Student: The target is nitrate reductase from Microvirga.

Target sequence: MRSPVALFGAFLRGTFGLPKPDREAIERVKELARTALRASPETAFAVNEIACNDPGCPGIETVILVMEPGKKTRALKVQKTLDEVTEQDIRAAFDV

Starting minibinder: PPEDRIDEAAARDVAEEIRELRRELGPGKMSRRQVINFAEDAARELGESPRFVEAVVRLVFAGD

Here is the predicted structure of the unmutated complex.
Amino acid sequence: MRSPVALFGAFLRGTFGLPKPDREAIERVKELARTALRASPETAFAVNEIACNDPGCPGIETVILVMEPGKKTRALKVQKTLDEVTEQDIRAAFDV
Amino acid sequence: PPEDRIDEAAARDVAEEIRELRRELGPGKMSRRQVINFAEDAARELGESPRFVEAVVRLVFAGD
């Protein structure tokens, strides 16, 4: 069993070690945000995971920038990975 | 020329939110690379050029 796990880890790093293999997850979160906020067609979303590589910063969060024409850009923070974010998470973050 | 212009107000807005995010997350939680990646995603979504990215990054770190 040792070798399969080690090989998977190396394989996963290799296949997605490309620049941002999680585009599908980002687009999923953007669609969830559009639904959760009942956003107009003119609203744009920028989404990213925030990960710190420094030894003292072990947090991972998803941040969503809501960019509405004529309104101030707002950041929503969800303490989950991209794959774990839900519509309810986004709505709760927006309400604070 | 219009093709050389960026949306300065949007750049300031995006930068302001990223700066606030950096402050809220604490030291070392958001690297320079992550700021650049965020600015690039915002530029792409807004139809902006790499000059927009440069402006956002410059504004984010101007207070450092």
């Amino acid at each position: 069993m040792r070798s399969p796990v080690a090989l998977f880890g190396a394989f996963l790093r290799g296949t997605f070690g490309l620049p941002k293999p999680d585009r599908e997850a980002i687009e999923r979160v953007k669609e969830l945000a559009r639904t959760a906020l009942r956003a107009s067609p003119e609203t744009a979303f920028a989404v990213n995971e925030i990960a710190c590589n420094d030894p003292g910063c072990p947090g991972i969060e998803t941040v969503i920038l809501v960019m509405e024409p004529g309104k101030k850009t707002r950041a929503l923070k969800v303490q989950k990975t991209l794959d774990e974010v839900t519509e309810q998470d986004i709505r709760a973050a927006f309400d604070v | 020329p219009p093709e050389d212009r960026i949306d300065e107000a949007a750049a300031r807005d995006v930068a302001e939110e990223i700066r606030e995010l950096r402050r809220e997350l604490g030291p070392g939680k958001m690297s320079r690379r992550q700021v650049i990646n965020f600015a690039e995603d915002a530029a792409r979504e807004l139809g902006e050029s790499p000059r927009f990215v440069e402006a956002v990054v410059r504004l984010v770190f101007a207070g450092d």

All structures and binding outcomes here are computed predictions, not measurements.

What does the binder substitution F38N do?

Tutor: Phe38, on the binder's second helix, lies against the target's Ala46, Val47, Asn48, Val63 and Leu65. With asparagine, predicted affinity decreases sharply. No reliable bound arrangement emerges, probably because a small polar side chain cannot cover this mostly nonpolar patch. The starting design remains the parent, the best so far, on which the next round builds.

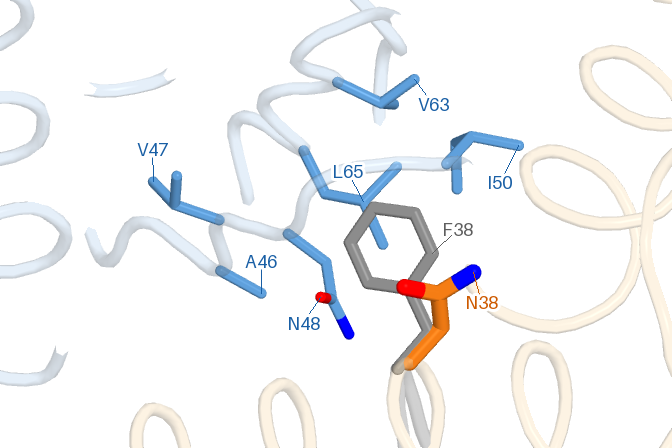
F38N overlaid on the parent's pose near target Ala46, Val63 and Leu65, with the old side chain gray, the new one orange and target residues blue. Dashes in these pictures mark polar contacts in a single prediction; some don't hold up in repeat predictions, and the text doesn't count them.

Student: What about I18V, on the first helix?

Tutor: Ile18 only grazes the target's Leu65. The substitution is predicted to be tolerated, with no clear gain, so the parent stays. Valine grazes the same residue, suggesting that the missing carbon contributes little.

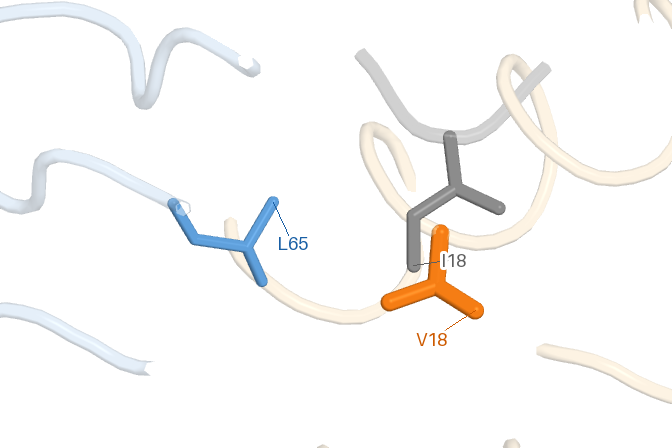
I18V beside target Leu65.

Student: And L21V, D41S, A42L and L46V together?

Tutor: Leu21 contacts target Val63 and Lys77, while Ala42 and Leu46 meet target Met67. Asp41 pairs with the target's Lys30, touches its Ala46 and hydrogen-bonds to its Val47 backbone. The set is predicted to weaken binding. It yields no dependable pose, and the blame cannot be divided among the four.

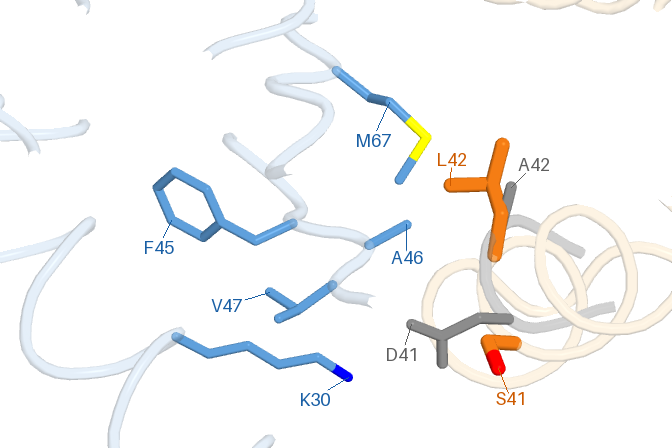
D41S and A42L overlaid on the parent's pose near target Lys30, Val47 and Met67.

Student: How does L25Y fare?

Tutor: Leu25, on the first helix, touches only the target's Ile50. Predicted affinity increases greatly, and this variant becomes the parent. Tyrosine keeps that contact, reaches target Cys52, Glu61, Val63 and Lys77, and hydrogen-bonds to Glu61. Its ring probably fills space that leucine leaves open, while its hydroxyl suits the polar edge of the site.

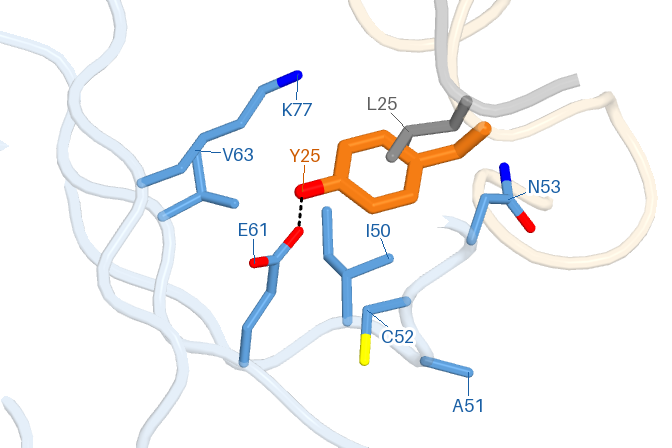
L25Y, with the earlier binder overlaid on the new pose, near target Ile50, Cys52, Glu61 and Lys77.

Student: What happens with E45L?

Tutor: Glu45, on the second helix, forms a salt bridge with the target's Lys30, though it also sits near the like-charged target Glu27. Leucine is predicted to be very damaging. The binder can no longer be placed with confidence, which suggests that the salt bridge outweighs any repulsion.

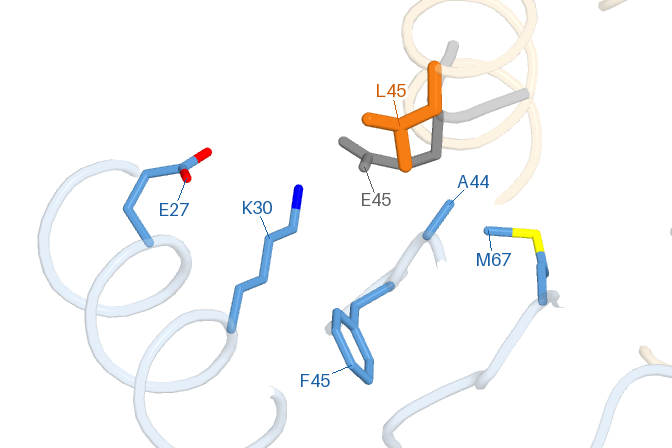
E45L with target Glu27, Lys30 and Ala44.

Student: And next door, R44V?

Tutor: Arg44 sits near another positive charge, the target's Arg23. Predicted affinity is essentially unchanged, and arginine stays. Valine makes no lasting target contact, so the repulsion it removes seems unimportant.

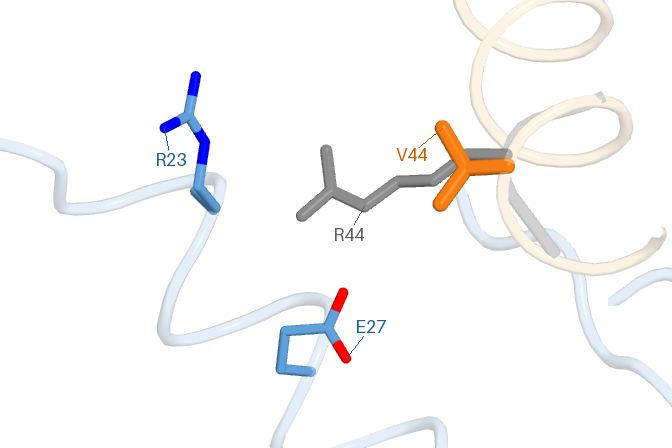
R44V with target Arg23 and Glu27.

Student: What does Y25M do?

Tutor: Tyr25 spans the target's Ile50, Cys52, Glu61, Val63 and Lys77. Methionine is predicted to weaken binding severely. It retains only Ile50, and the binder's Lys29 loses target Ala51. A flexible nonpolar chain apparently cannot stand in for the ring and its hydroxyl.

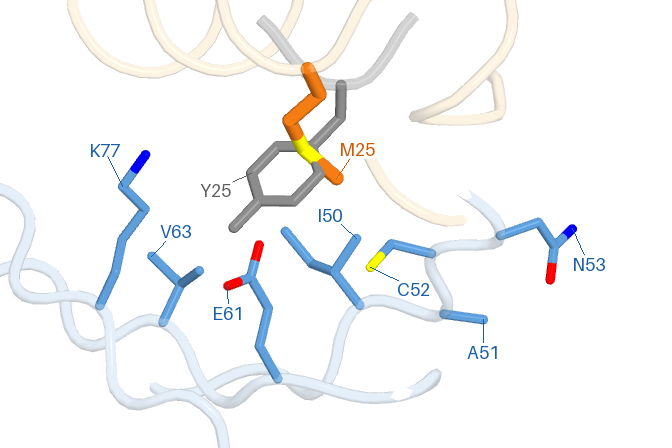
Y25M among target Ile50, Glu61, Val63 and Lys77.

Student: Suppose I18L, Y25L, K29R and R33E come together?

Tutor: Ile18 grazes target Leu65, and Tyr25 fills the site around target Glu61. Lys29, in the binder's loop, touches target Ala51 and hydrogen-bonds to target Asn53, while Arg33 rests on the target's Leu18. Predicted affinity decreases, so none is kept.

The binder's new Leu18 sits more firmly on Leu65, and Arg29 meets target Cys52 and Cys57 and forms a salt bridge with Glu61. However, Leu25 holds only target Ile50, and Glu33 has no stable partner. Losing tyrosine plausibly outweighs the gains, though this round cannot separate the effects.

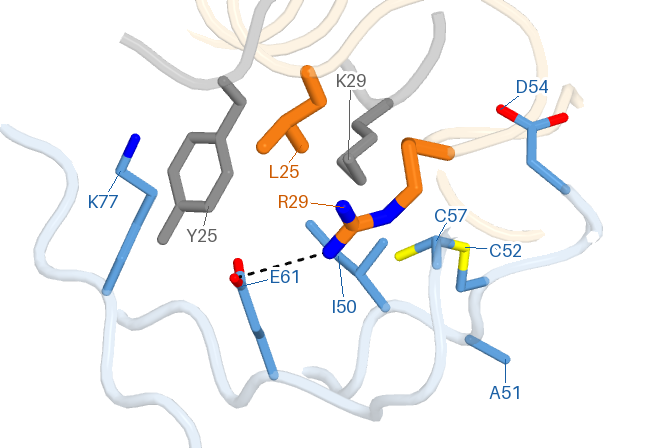
Y25L and K29R with target Ile50, Cys52, Cys57 and Glu61.

Student: What about V14E?

Tutor: In this parent, Val14 on the first helix rests against the target's Met67. Glutamate is predicted to be damaging. It only brushes target Leu65, Met67 and Thr73, and a charge is probably unwelcome beside that largely nonpolar surface, even though the binder's Glu16 gains a salt bridge with target Lys72.

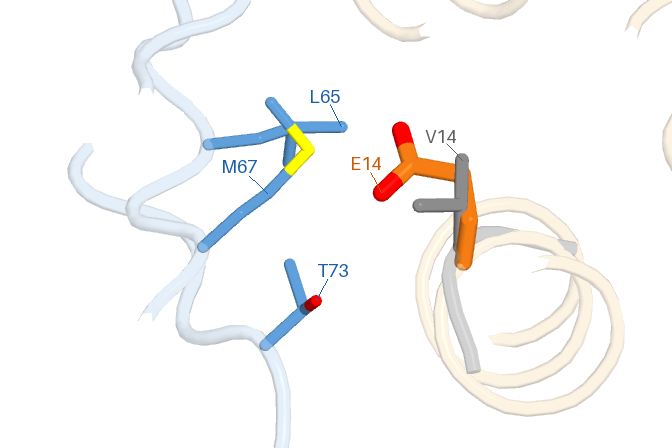
V14E near target Leu65, Met67 and Thr73.

Student: How does F38T compare with the parent?

Tutor: Phe38 now covers target Ala46, Val47, Asn48, Ile50, Val63 and Leu65. Threonine is predicted to weaken binding. It hydrogen-bonds to Asn48 and touches Leu65, but gives up the rest. As with asparagine, a small polar group seems a poor exchange for a broad ring lying across the strands.

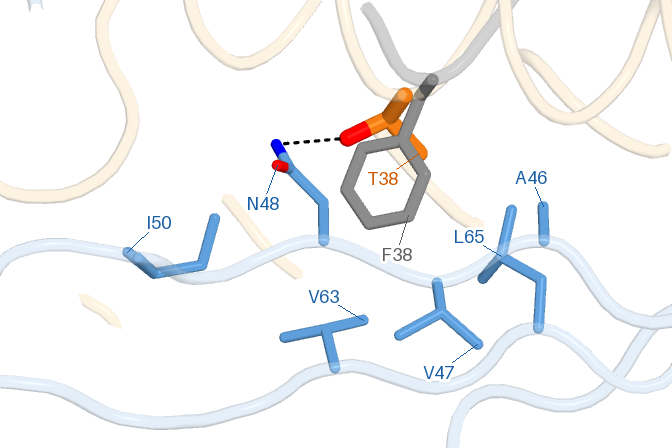
F38T against target Ala46, Asn48, Ile50 and Leu65.

Student: And V14L?

Tutor: Val14's partner is again the target's Met67. Leucine is predicted to be advantageous and joins the parent. It makes only light contact with target Leu65 and Met67, so its own contacts do not explain the gain. Elsewhere, the binder's Glu45 now touches target Phe45 and hydrogen-bonds to its backbone, so a small shift in seating may contribute.

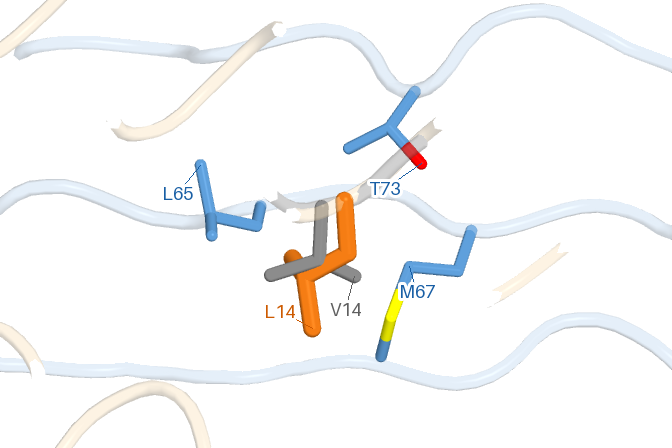
V14L near target Leu65, Met67 and Thr73.

Student: What does K29R do alone?

Tutor: Lys29 lies along the target's Ala51, Cys52 and Asn53, with a hydrogen bond to Asn53. Predicted affinity holds about level, and the parent is unchanged. Arginine touches the same residues without that bond, suggesting the bond matters little.

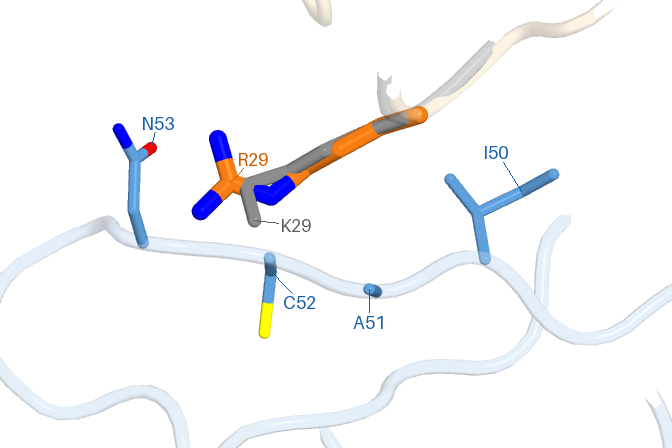
K29R beside target Ala51, Cys52 and Asn53.

Student: And Y25L alone?

Tutor: Tyr25 still covers the site around target Ile50 and bonds to target Glu61. Predicted affinity decreases steeply. Leucine hardly reaches either residue, and the binder's Lys29 slips off target Ala51 and Cys52. Together with the methionine result, this points to a need for tyrosine's shape, its hydroxyl, or both.

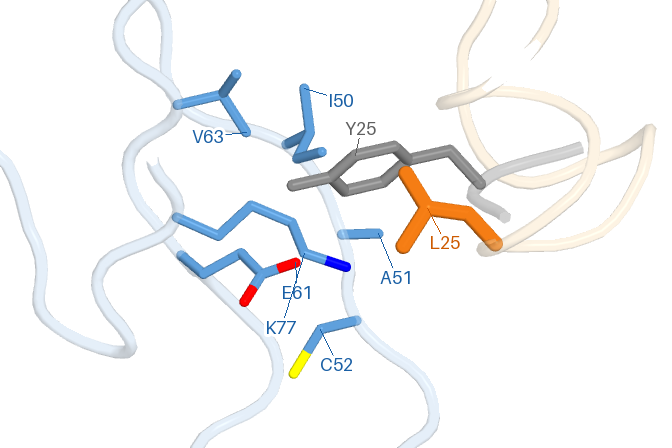
Y25L among target Ile50, Cys52, Glu61 and Lys77.

Student: What comes of L46V?

Tutor: Leu46, on the second helix, leans on the target's Ala44 in this parent. Valine is predicted to weaken binding. It only skims Ala44, probably because it is too short, and the binder's Gln34 also loses a hydrogen bond to target Asn48.

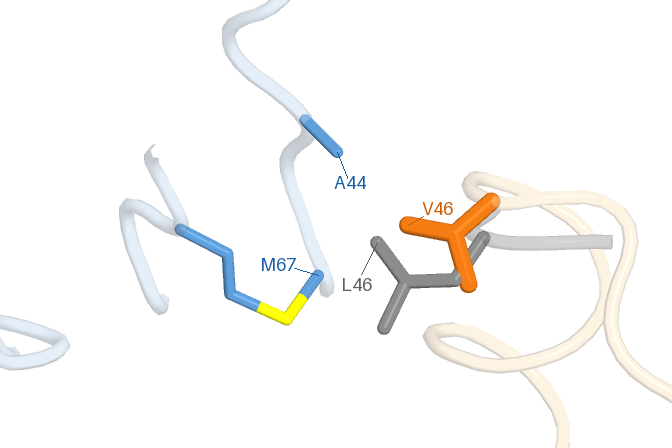
L46V with target Ala44 and Met67.

Student: How about E20V, K29N, Q34I and N37L in one round?

Tutor: Glu20 has no stable target contact, and Lys29 lies along target Ala51 to Asn53. Gln34 hydrogen-bonds to the target's Asn48 and Glu49 backbone, while Asn37 brushes Asn48. The combination is predicted to strengthen binding, and all four pass into the parent.

Asn29 touches Ala51 and hydrogen-bonds to its backbone. Val20 stays clear of the target, Ile34 grazes target Glu49 and Ile50, and Leu37 grazes Asn48. The new backbone bond may help, but other bonds disappear, so the contacts offer no clear explanation and no single substitution earns the credit.

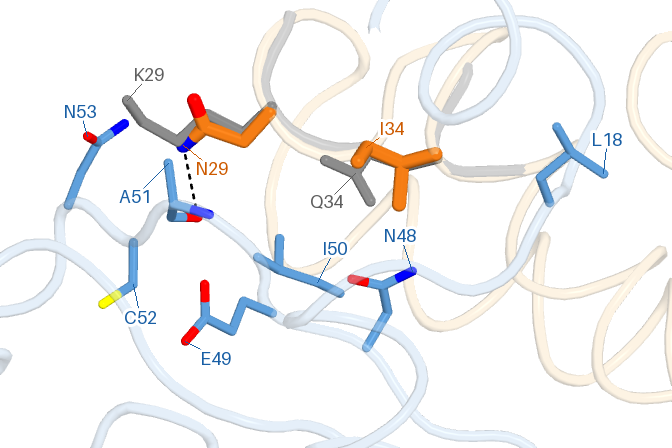
K29N and Q34I with target Asn48, Glu49, Ile50, Ala51 and Asn53.

Student: What does D13N change?

Tutor: Asp13, on the first helix, contacts Lys72 and Thr73 in a target loop, hydrogen-bonding to Thr73's side chain and backbone. Asparagine is predicted to be tolerated, with no real change, so aspartate stays. Asn13 bonds to the backbone of target Lys71 instead, which may compensate.

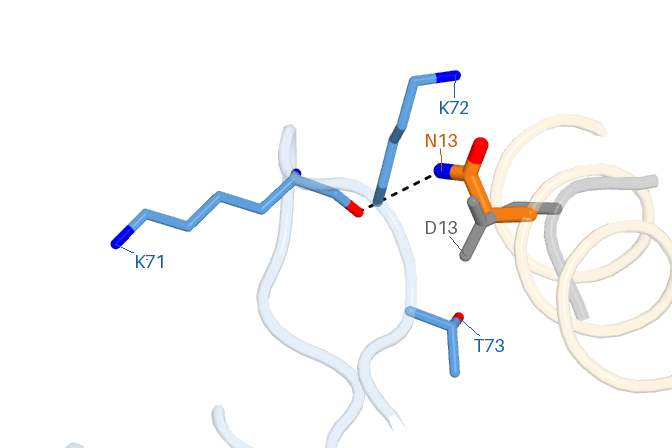
D13N beside target Lys71, Lys72 and Thr73.

Student: And E17Q, I18M, E24G and E45K together?

Tutor: Glu17 rests on target Thr73 and Ala75, and Ile18 grazes target Leu65. Glu24 and Glu45 form salt bridges with the target's Lys77 and Lys30, respectively. This set is predicted to be highly damaging.

Gln17 and Met18 keep their predecessors' contacts, but Gly24 has none. Lys45 touches target Ala44 and bonds to the backbone of target Pro41, yet lies near the positive target Arg34. Losing both salt bridges is a likely cause, though it is not isolated here.

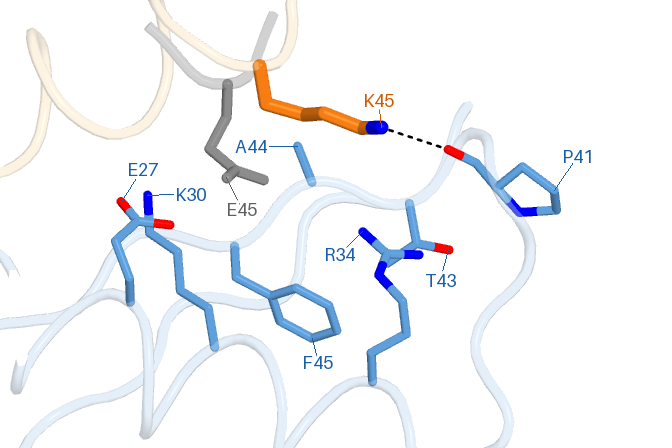
E45K with target Lys30, Arg34, Pro41 and Ala44.

Student: What does R44A do?

Tutor: Arg44 still lies near the target's Arg23. Predicted affinity scarcely moves, and the parent stays. Alanine, like valine, makes no lasting contact, so this position seems to contribute little.

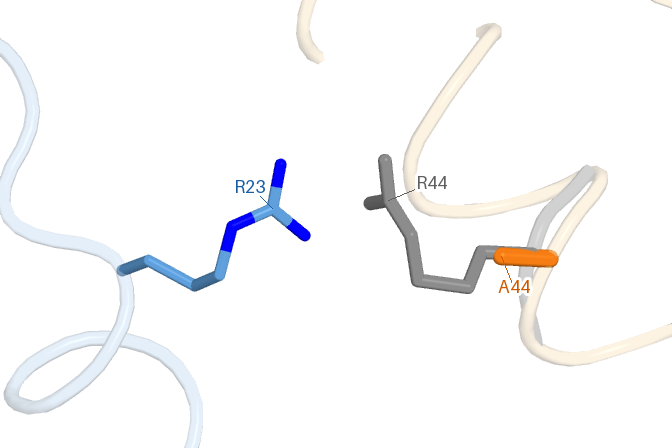
R44A beside target Arg23.

Student: What about E24K, D41S, E45K and L46D?

Tutor: Glu24 pairs with target Lys77, Asp41 and Glu45 pair with target Lys30, and Leu46 leans on target Ala44. Predicted affinity decreases by a wide margin, so the parent is unchanged. Lys24 now faces a like charge in Lys77, while Lys45 and Asp46 find no steady partners. Ser41 keeps its hold on target Ala46 and Val47 and hydrogen-bonds through its backbone to Lys30, but cannot form a salt bridge. The lost charge pairing probably matters, along with the lost packing at binder position 46.

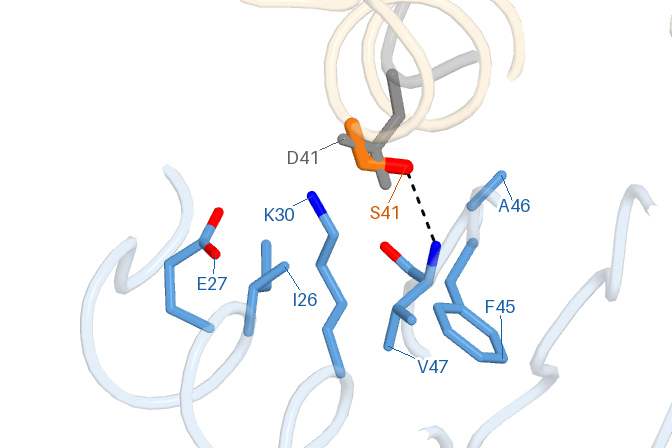
D41S with target Lys30, Ala46 and Val47.

Student: Which design is best overall?

Tutor: The best carries V14L, E20V, L25Y, K29N, Q34I and N37L, and its predicted affinity is far above that of the start.

Final sequence: PPEDRIDEAAARDLAEEIRVLRREYGPGNMSRRIVILFAEDAARELGESPRFVEAVVRLVFAGD

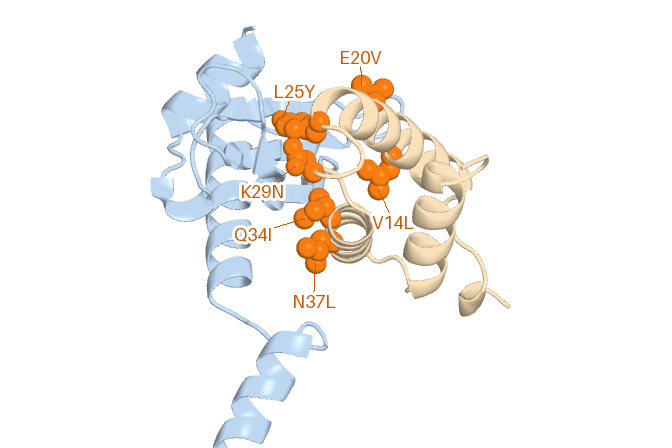
The final complex, with the target pale blue, the binder pale orange and side chains that differ from the start as orange spheres.

Student: What does this target want from a binder?

Tutor: The predictions favor two aromatic anchors: Phe38 across the target's nonpolar strand surface, and Tyr25 beside target Ile50, bonded to target Glu61. They favor leucine at binder positions 14 and 46, and acidic residues facing the target's lysines. The evidence is clearest for Glu45 opposite Lys30, since Glu24 and Asp41 change only in groups. Binder positions 13, 18, 29 and 44 appear more forgiving. The predictions argue against replacing either ring with a smaller side chain, putting glutamate at 14, shortening Leu46, or giving up the negative charges that meet target Lys30 and Lys77.